# A minibinder against a Chromobacterium KH domain-containing protein

A phenylalanine lies on a beta strand of the target, a KH domain-containing protein from Chromobacterium, among threonines and charged side chains. The site also takes in a glycine-rich loop and a helix bearing isoleucine and leucine.

The target sequence, possibly one domain of the protein: MATTIAQEIHRLKMLSNQIESLIKKETGANIEWTFRGQGNERFTISGTPDDVNAAVAFSAKMNSLRLEEPIVYDEELDTSFAYLCK

The starting design, a helical minibinder of 93 residues: SVERELADKAMDVGPRLVRKVKKVYGKSNKDIVKMVEEALMLLILFLENPEDLEKVVSAYENLKEAVLKSGDSEDVKEIADKIDKIIALAKQN

Computed backbone of the complex, before any changes:
């Protein structure tokens, strides 16, 4: 009842915005942070290669997150994707 | 497990679709960008709470309709194909 799908989308978006803002404030990096599930311990970071490298380093240092695989670069999009887990 | 494999594939294709849509429509159609962002959020919730498959499918079908109405370029075709792939992955659950 109290938590609808729309409310959960809003909650995840608010959390993503907070994390993205923190990373921007602390590193200067502009990235998109995507939760890979509600309360799942897995996440996706995307952005330019330099921004993603900075955000991954920050996440490892401050939140003990680890890469699940090497960072993936999509040349067409000029975008790196990092898949992180706790 | 099969659920984890489906989640991994969806979270590979989903965020890439958002980036592609932003590249193609980011300056020309903010409504389409908003639609793909919202569809991804529904997909994320669905992967852990599968009872709302219809909402995920509807969101991506509405996105596909908007994309196809926007033109007939190769980018439009590629985006529509990626949307179809996501819908197929969701229904395999």
């Amino acid at each position: 009842m109290a938590t609808t799908i729309a409310q959960e989308i809003h909650r995840l978006k608010m959390l993503s915005n907070q994390i993205e803002s923190l990373i921007k404030k602390e590193t200067g990096a502009n990235i998109e942070w995507t939760f890979r599930g509600q309360g799942n311990e897995r996440f996706t970071i995307s952005g330019t290669p330099d921004d993603v490298n900075a955000a991954v380093a920050f996440s490892a240092k401050m939140n003990s997150l680890r890469l699940e695989e090497p960072i993936v670069y999509d040349e067409e999009l000029d975008t790196s994707f990092a898949y992180l887990c706790k | 497990s099969v659920e984890r494999e489906l989640a991994d594939k969806a979270m590979d294709v989903g965020p890439r679709l958002v980036r592609k849509v932003k590249k193609v429509y980011g300056k020309s159609n903010k409504d389409i960008v908003k639609m793909v962002e919202e569809a991804l959020m529904l997909l994320i919730l669905f992967l852990e709470n599968p009872e709302d498959l219809e909402k995920v499918v509807s969101a991506y079908e509405n996105l596909k309709e908007a994309v196809l109405k926007s033109g007939d370029s190769e980018d439009v075709k590629e985006i529509a194909d990626k949307i179809d792939k996501i819908i197929a992955l969701a229904k395999q659950n």

Every statement about binding here comes from computation rather than measurement, as does every structure. Mutations are always in the binder, and each design is compared with the parent sequence, the best one so far.

## The target's loops and strands

What does Glu48Gln do in binder helix 2?

Result: Predicted affinity stays about level. Glutamate only grazes the target's Arg36 to Gln38 loop, while glutamine rests against Gly37 and Gln38 there and hydrogen-bonds to the Gly37 backbone. The closer contact brings no clear benefit, and Glu48 stays.

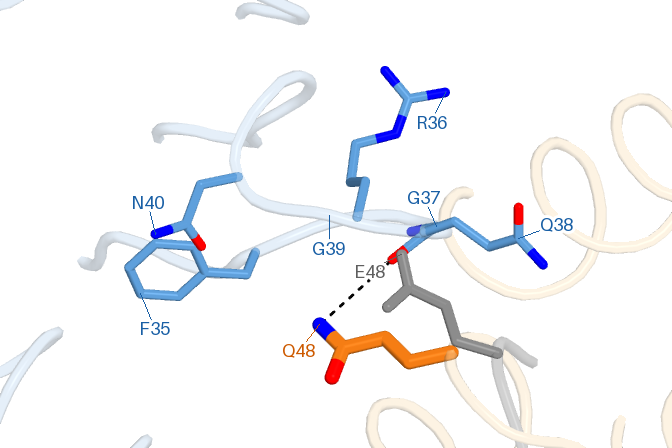
Glu48Gln beside target Gly37 and Gln38, with the old side chain gray, the new one orange and target residues blue. Only one of the repeated predictions is pictured each time, with dashes for its possible hydrogen bonds; only those that persist from model to model count as bonds in the text.

How does Lys23Arg/Asn49Thr, in helix 1 and a binder loop, fare?

Result: It is predicted to weaken binding. In the parent sequence, Lys23 hydrogen-bonds to the backbone of target Glu76, and Asn49 to target Gln38. The variant cannot be placed reliably, so its contacts are unknown and neither mutation can be singled out.

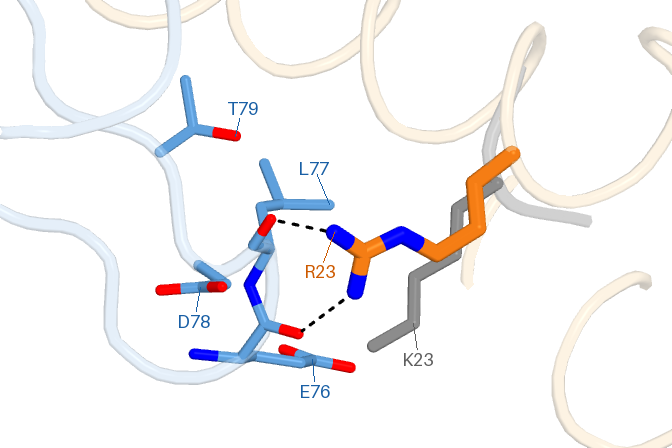
Lys23Arg near target Glu76 and Leu77.

What happens with Val18Arg in helix 1?

Result: Predicted affinity increases greatly. Valine hardly reaches target Glu32, whereas arginine lies against it, forms a salt bridge with it and hydrogen-bonds to target Thr34. Length and positive charge probably both suit this polar strand. This design becomes the parent sequence.

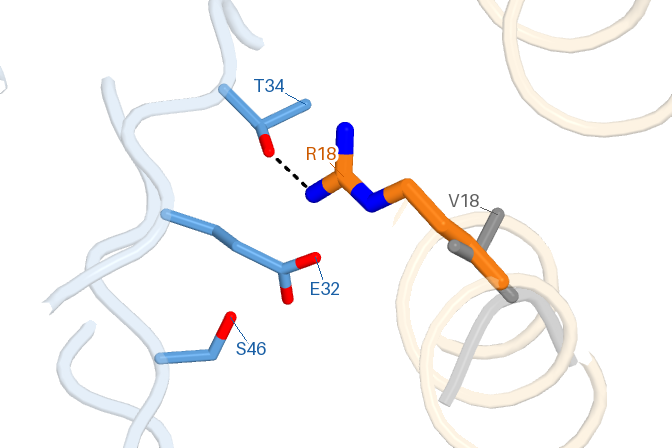
Val18Arg with target Glu32, Thr34 and Ser46.

What about Arg19Val, one position along?

Result: Predicted binding is essentially unchanged. The arginine's salt bridge to target Glu32 and hydrogen bond to target Thr79 disappear, but valine sits against target Leu77, Thr79 and Phe81. Nonpolar packing may offset the polar losses. Arg19 is retained.

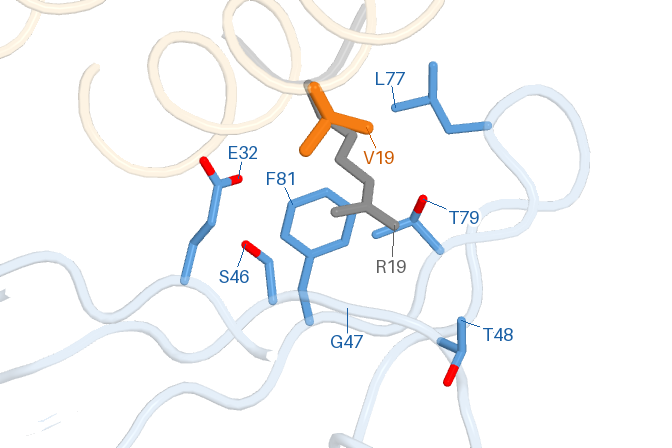
Arg19Val among target Glu32, Leu77, Thr79 and Phe81.

How does Asp8Gln, early in helix 1, compare?

Result: It makes little difference to predicted affinity and is not kept. Aspartate pairs with target Arg36 and Arg42, while glutamine has no lasting partner. These salt bridges apparently add little overall, perhaps because water competes for the charges.

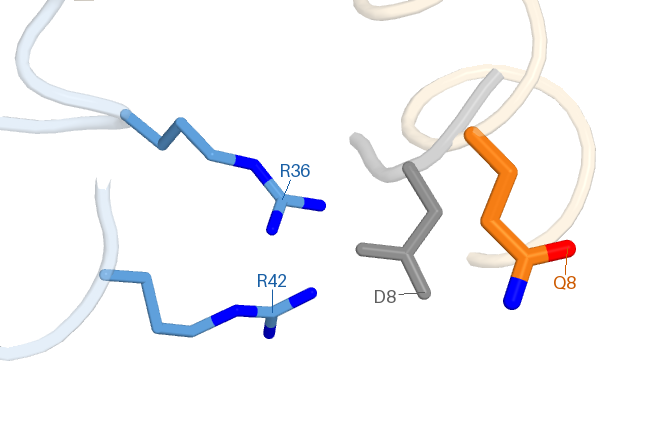
Asp8Gln beside target Arg36 and Arg42.

What follows from Arg19Asn/Lys23Tyr in helix 1?

Result: Predicted affinity decreases. Asn19 touches target Phe81 and offers target Glu32 a hydrogen bond in place of a salt bridge. Tyr23 leans on target Leu77 without lysine's bond to that backbone, and binder Arg16 loses its salt bridge to target Asp74. Either mutation could be responsible.

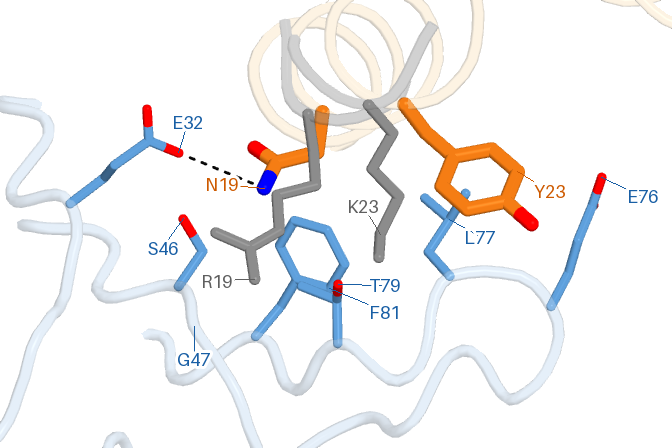
Arg19Asn/Lys23Tyr with target Glu32, Leu77 and Phe81.

What is the effect of Lys22Glu/Glu78Gln, in helices 1 and 4?

Result: The pair is predicted to weaken binding sharply. Gln78 removes a negative charge near target Glu76, but Glu22 gives up lysine's salt bridge to target Glu32, and binder Arg18 loses its bond to target Thr34. Charge reversal near that strand is the likelier cause, though it is not tested alone.

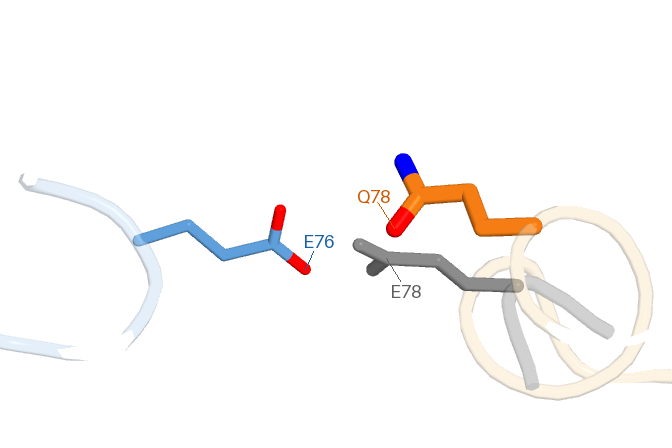
Glu78Gln beside target Glu76.

## The target's first helix and the neighbouring sheet

How does Met41Ile/Leu45Met in helix 2 fare?

Result: Predicted affinity barely moves, and the parent sequence stands. Ile41 keeps contact with target Ile9 and Leu12 and adds Lys13. Met45 retains target Glu8 but lets go of Ile9 and Leu12. A gain and a loss may cancel.

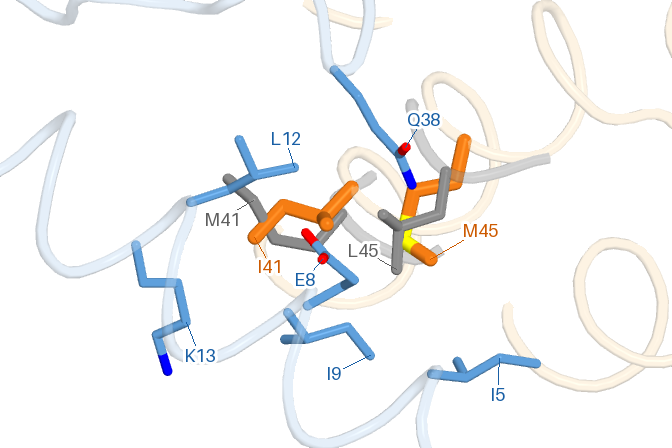
Met41Ile/Leu45Met along target Glu8, Ile9, Leu12 and Lys13.

What does Asp12Met/Arg19Gln do in helix 1?

Result: Predicted affinity decreases steeply. Met12 touches target Tyr83 without aspartate's hydrogen bond, and Gln19 rests on target Phe81 without arginine's links to target Glu32 and Thr79. Since position 19 tolerates valine, losing Asp12 may matter more, although glutamine could carry its own cost.

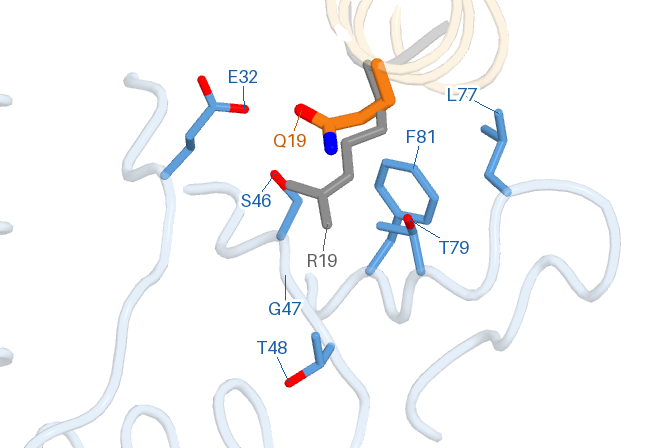
Arg19Gln among target Glu32, Thr79 and Phe81.

What happens with Lys23Val alone?

Result: It is predicted to weaken binding. Lysine hydrogen-bonds to the backbone of target Leu77, while valine makes no persistent contact. The short, nonpolar side chain can neither reach as far nor donate that bond, which probably explains the loss.

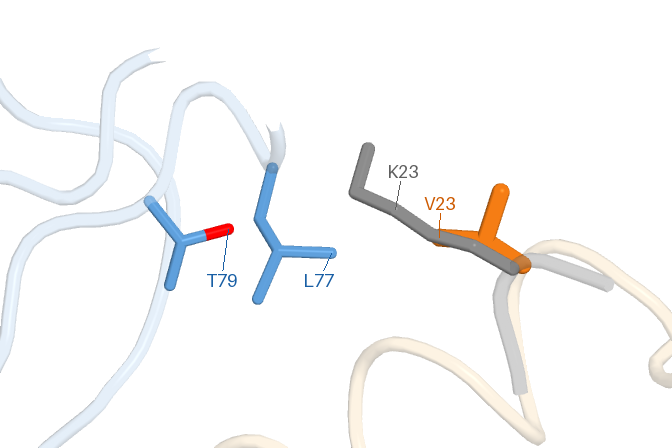
Lys23Val near target Leu77 and Thr79.

What about Arg18Lys/Leu45Glu, across helices 1 and 2?

Result: There is a large decrease in predicted affinity, and no dependable model of the complex. The mutations replace the arginine that engages target Glu32 and Thr34 and put a charge where leucine meets target Glu8, Ile9 and Leu12. Shorter reach, charge repulsion or lost nonpolar packing could each contribute.

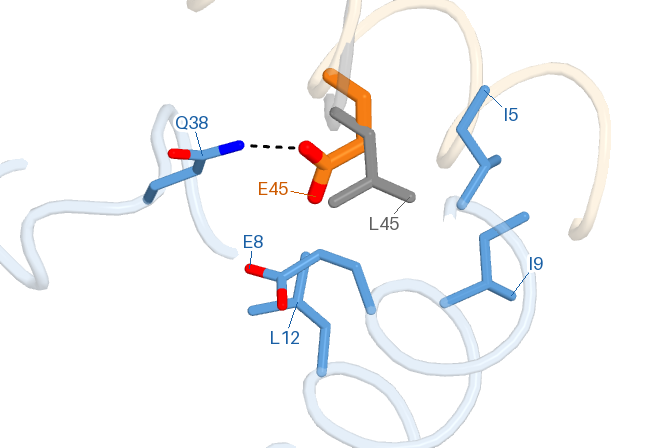
Leu45Glu with target Glu8, Ile9 and Leu12.

How does Met41Phe/Asp52Leu, in helices 2 and 3, compare?

Result: The pair is predicted to strengthen binding, and both mutations enter the parent sequence. Phe41 covers target Lys13 as well as the Ile9 and Leu12 that methionine touches. Leu52 replaces a charge against target Ile5, and binder Asn49 gains a hydrogen bond to target Gln38. A better nonpolar match is plausible, but the credit cannot be divided.

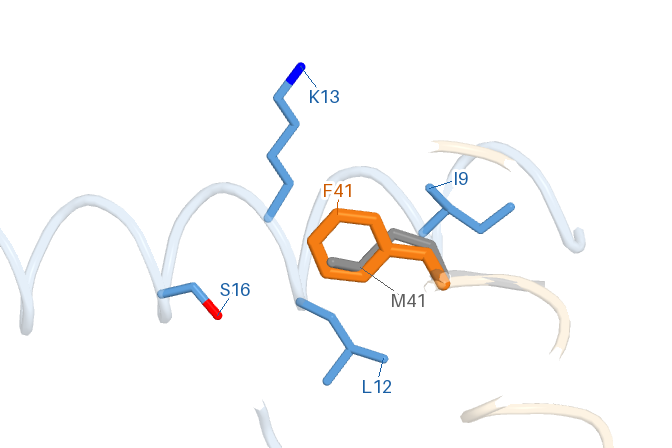
Met41Phe against target Ile9, Leu12 and Lys13.

## The target's sheet and its flanks

What does Arg19Val do in this parent sequence?

Result: Predicted affinity again holds steady, so Arg19 stays. Valine trades arginine's polar bonds for packing against target Leu77, Thr79 and Phe81, and binder Lys20 loses its salt bridge to target Glu76. The two arrangements seem to serve about equally.

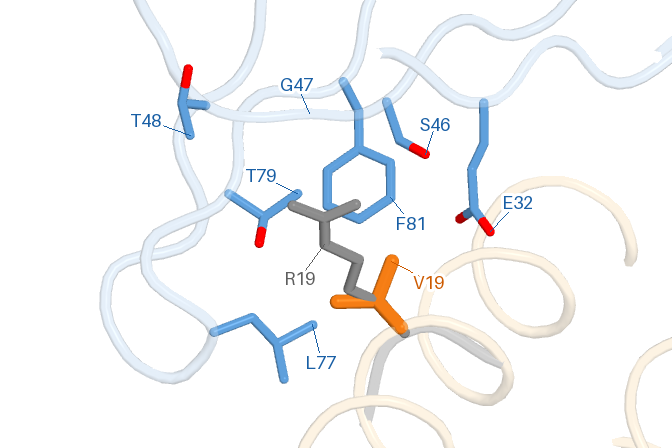
Arg19Val with target Glu32, Leu77, Thr79 and Phe81.

What follows from Lys23Tyr/Leu47Ala, in helices 1 and 2?

Result: Binding is predicted to weaken greatly, and the variant's position on the target is uncertain. In the parent sequence, Lys23 bonds to the backbone of target Glu76, while Leu47 only brushes target Arg36. Losing lysine fits the earlier decreases, but these contacts do not explain the size of this one.

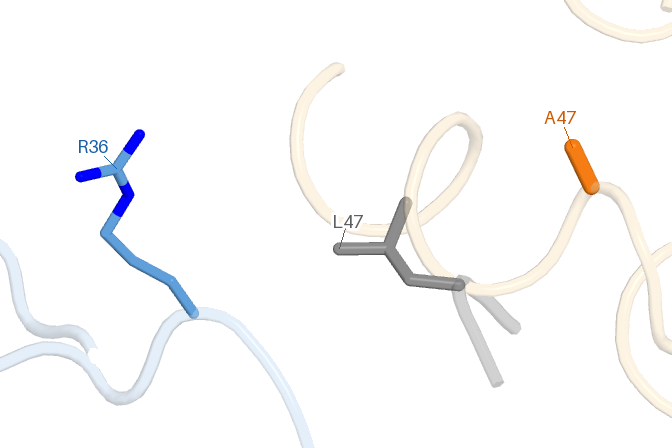
Leu47Ala near target Arg36, with the variant overlaid on the parent sequence's pose.

How does Arg4Ile/Asp8Phe, at the start of helix 1, fare?

Result: Predicted affinity decreases sharply. Arg4 lies against target Arg42 despite their like charges, whereas Ile4 has no stable contact. Phe8 forfeits aspartate's salt bridges and scarcely meets target Arg36. Because Asp8Gln is tolerated, the lost bridges alone seem insufficient; greasy side chains may suit this charged patch poorly.

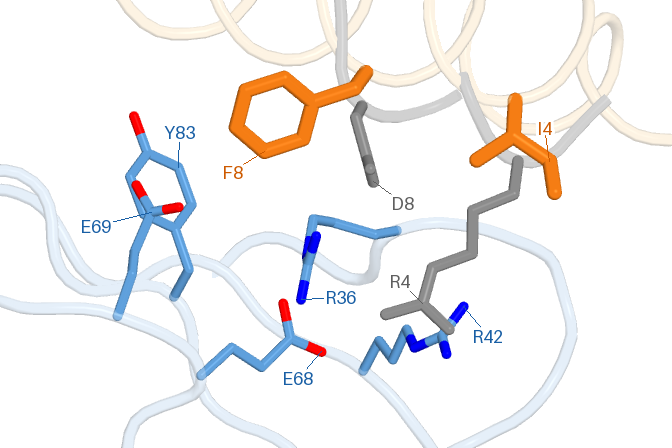
Arg4Ile/Asp8Phe near target Arg36, Arg42 and Tyr83.

What is the effect of Pro15Ile, midway along helix 1?

Result: It is predicted to strengthen binding greatly and is carried forward. Proline only skims target Thr34 and Phe81, while isoleucine settles against both and against target Thr44. It probably fills space over the sheet, and restoring a backbone NH may also steady the binder's helix.

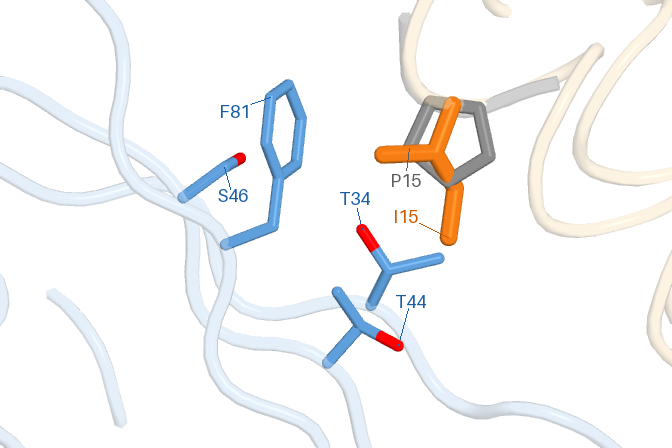
Pro15Ile with target Thr34, Thr44 and Phe81.

## The target's Gln38 loop

What happens with Glu48Lys/Leu52Met, in helices 2 and 3?

Result: Predicted affinity decreases. Lys48 still touches target Gln38 but loses glutamate's bond to its backbone and the contact with target Gly37. Binder Asn49 also loses its bond to that glutamine. Met52, like leucine, meets target Ile5, so the loop changes are the likelier cause, though not isolated.

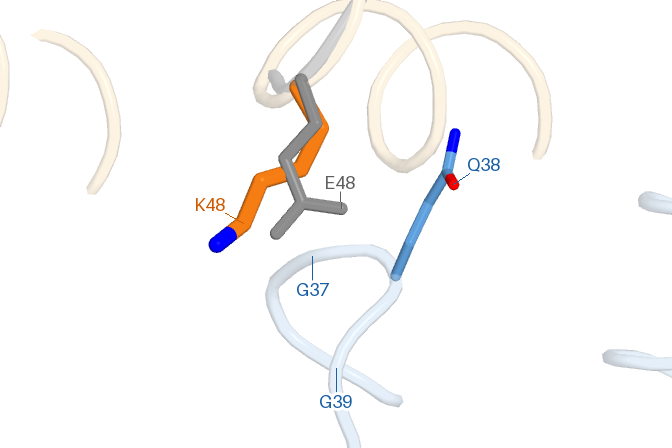
Glu48Lys beside target Gly37, Gln38 and Gly39.

What does Glu48Gln do in this setting?

Result: Predicted binding is much the same, and Glu48 stays. Both side chains lie against target Gly37 and Gln38 and hydrogen-bond to the latter's backbone, suggesting that shape and hydrogen bonding matter more here than negative charge.

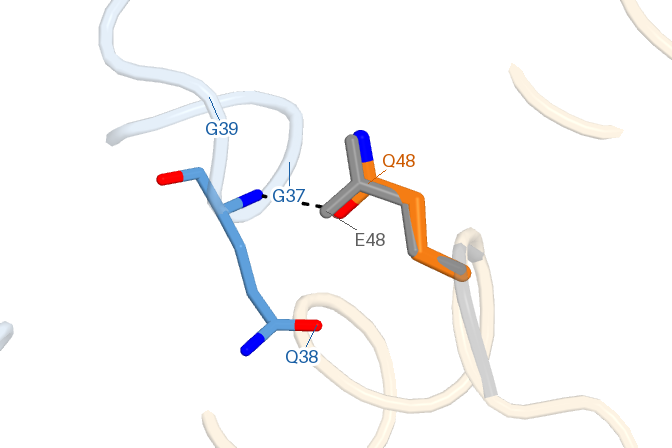
Glu48Gln beside target Gly37, Gln38 and Gly39.

## The whole interface

The best design overall carries Pro15Ile/Val18Arg/Met41Phe/Asp52Leu. Its predicted affinity is far above that of the start, and its interface is modelled with confidence.

Its sequence: SVERELADKAMDVGIRLRRKVKKVYGKSNKDIVKMVEEALFLLILFLENPELLEKVVSAYENLKEAVLKSGDSEDVKEIADKIDKIIALAKQN

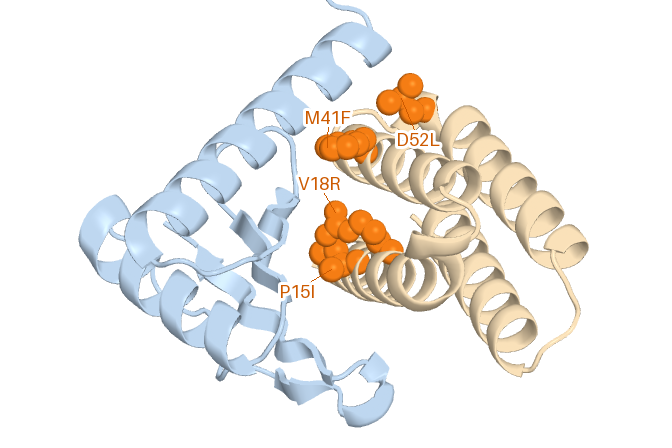
The final complex, with the target pale blue, the binder pale orange and side chains that differ from the start as orange spheres.

What does this target want from a binder? The predictions most clearly favor two residues on binder helix 1: a branched, nonpolar isoleucine at 15 over target Thr34, Thr44 and Phe81, and a long, positive arginine at 18 reaching target Glu32 and Thr34. They also favor lysine at 23, bonding to the backbone of target Glu76 or Leu77.

Paired mutations give less certain support to nonpolar side chains at binder positions 41, 45 and 52 along the target's first helix, a positive charge at 22 and a hydrogen-bonding aspartate at 12. Binder position 19 accepts arginine or valine, 8 accepts aspartate or glutamine, and 48 accepts glutamate or glutamine.

The predictions disfavor every tested design that replaces binder Lys23. On the evidence of pairs, they also argue against acidic residues at 22 or 45, lysine at 48, and nonpolar residues at 4 and 8 together, where the binder faces the target's arginines.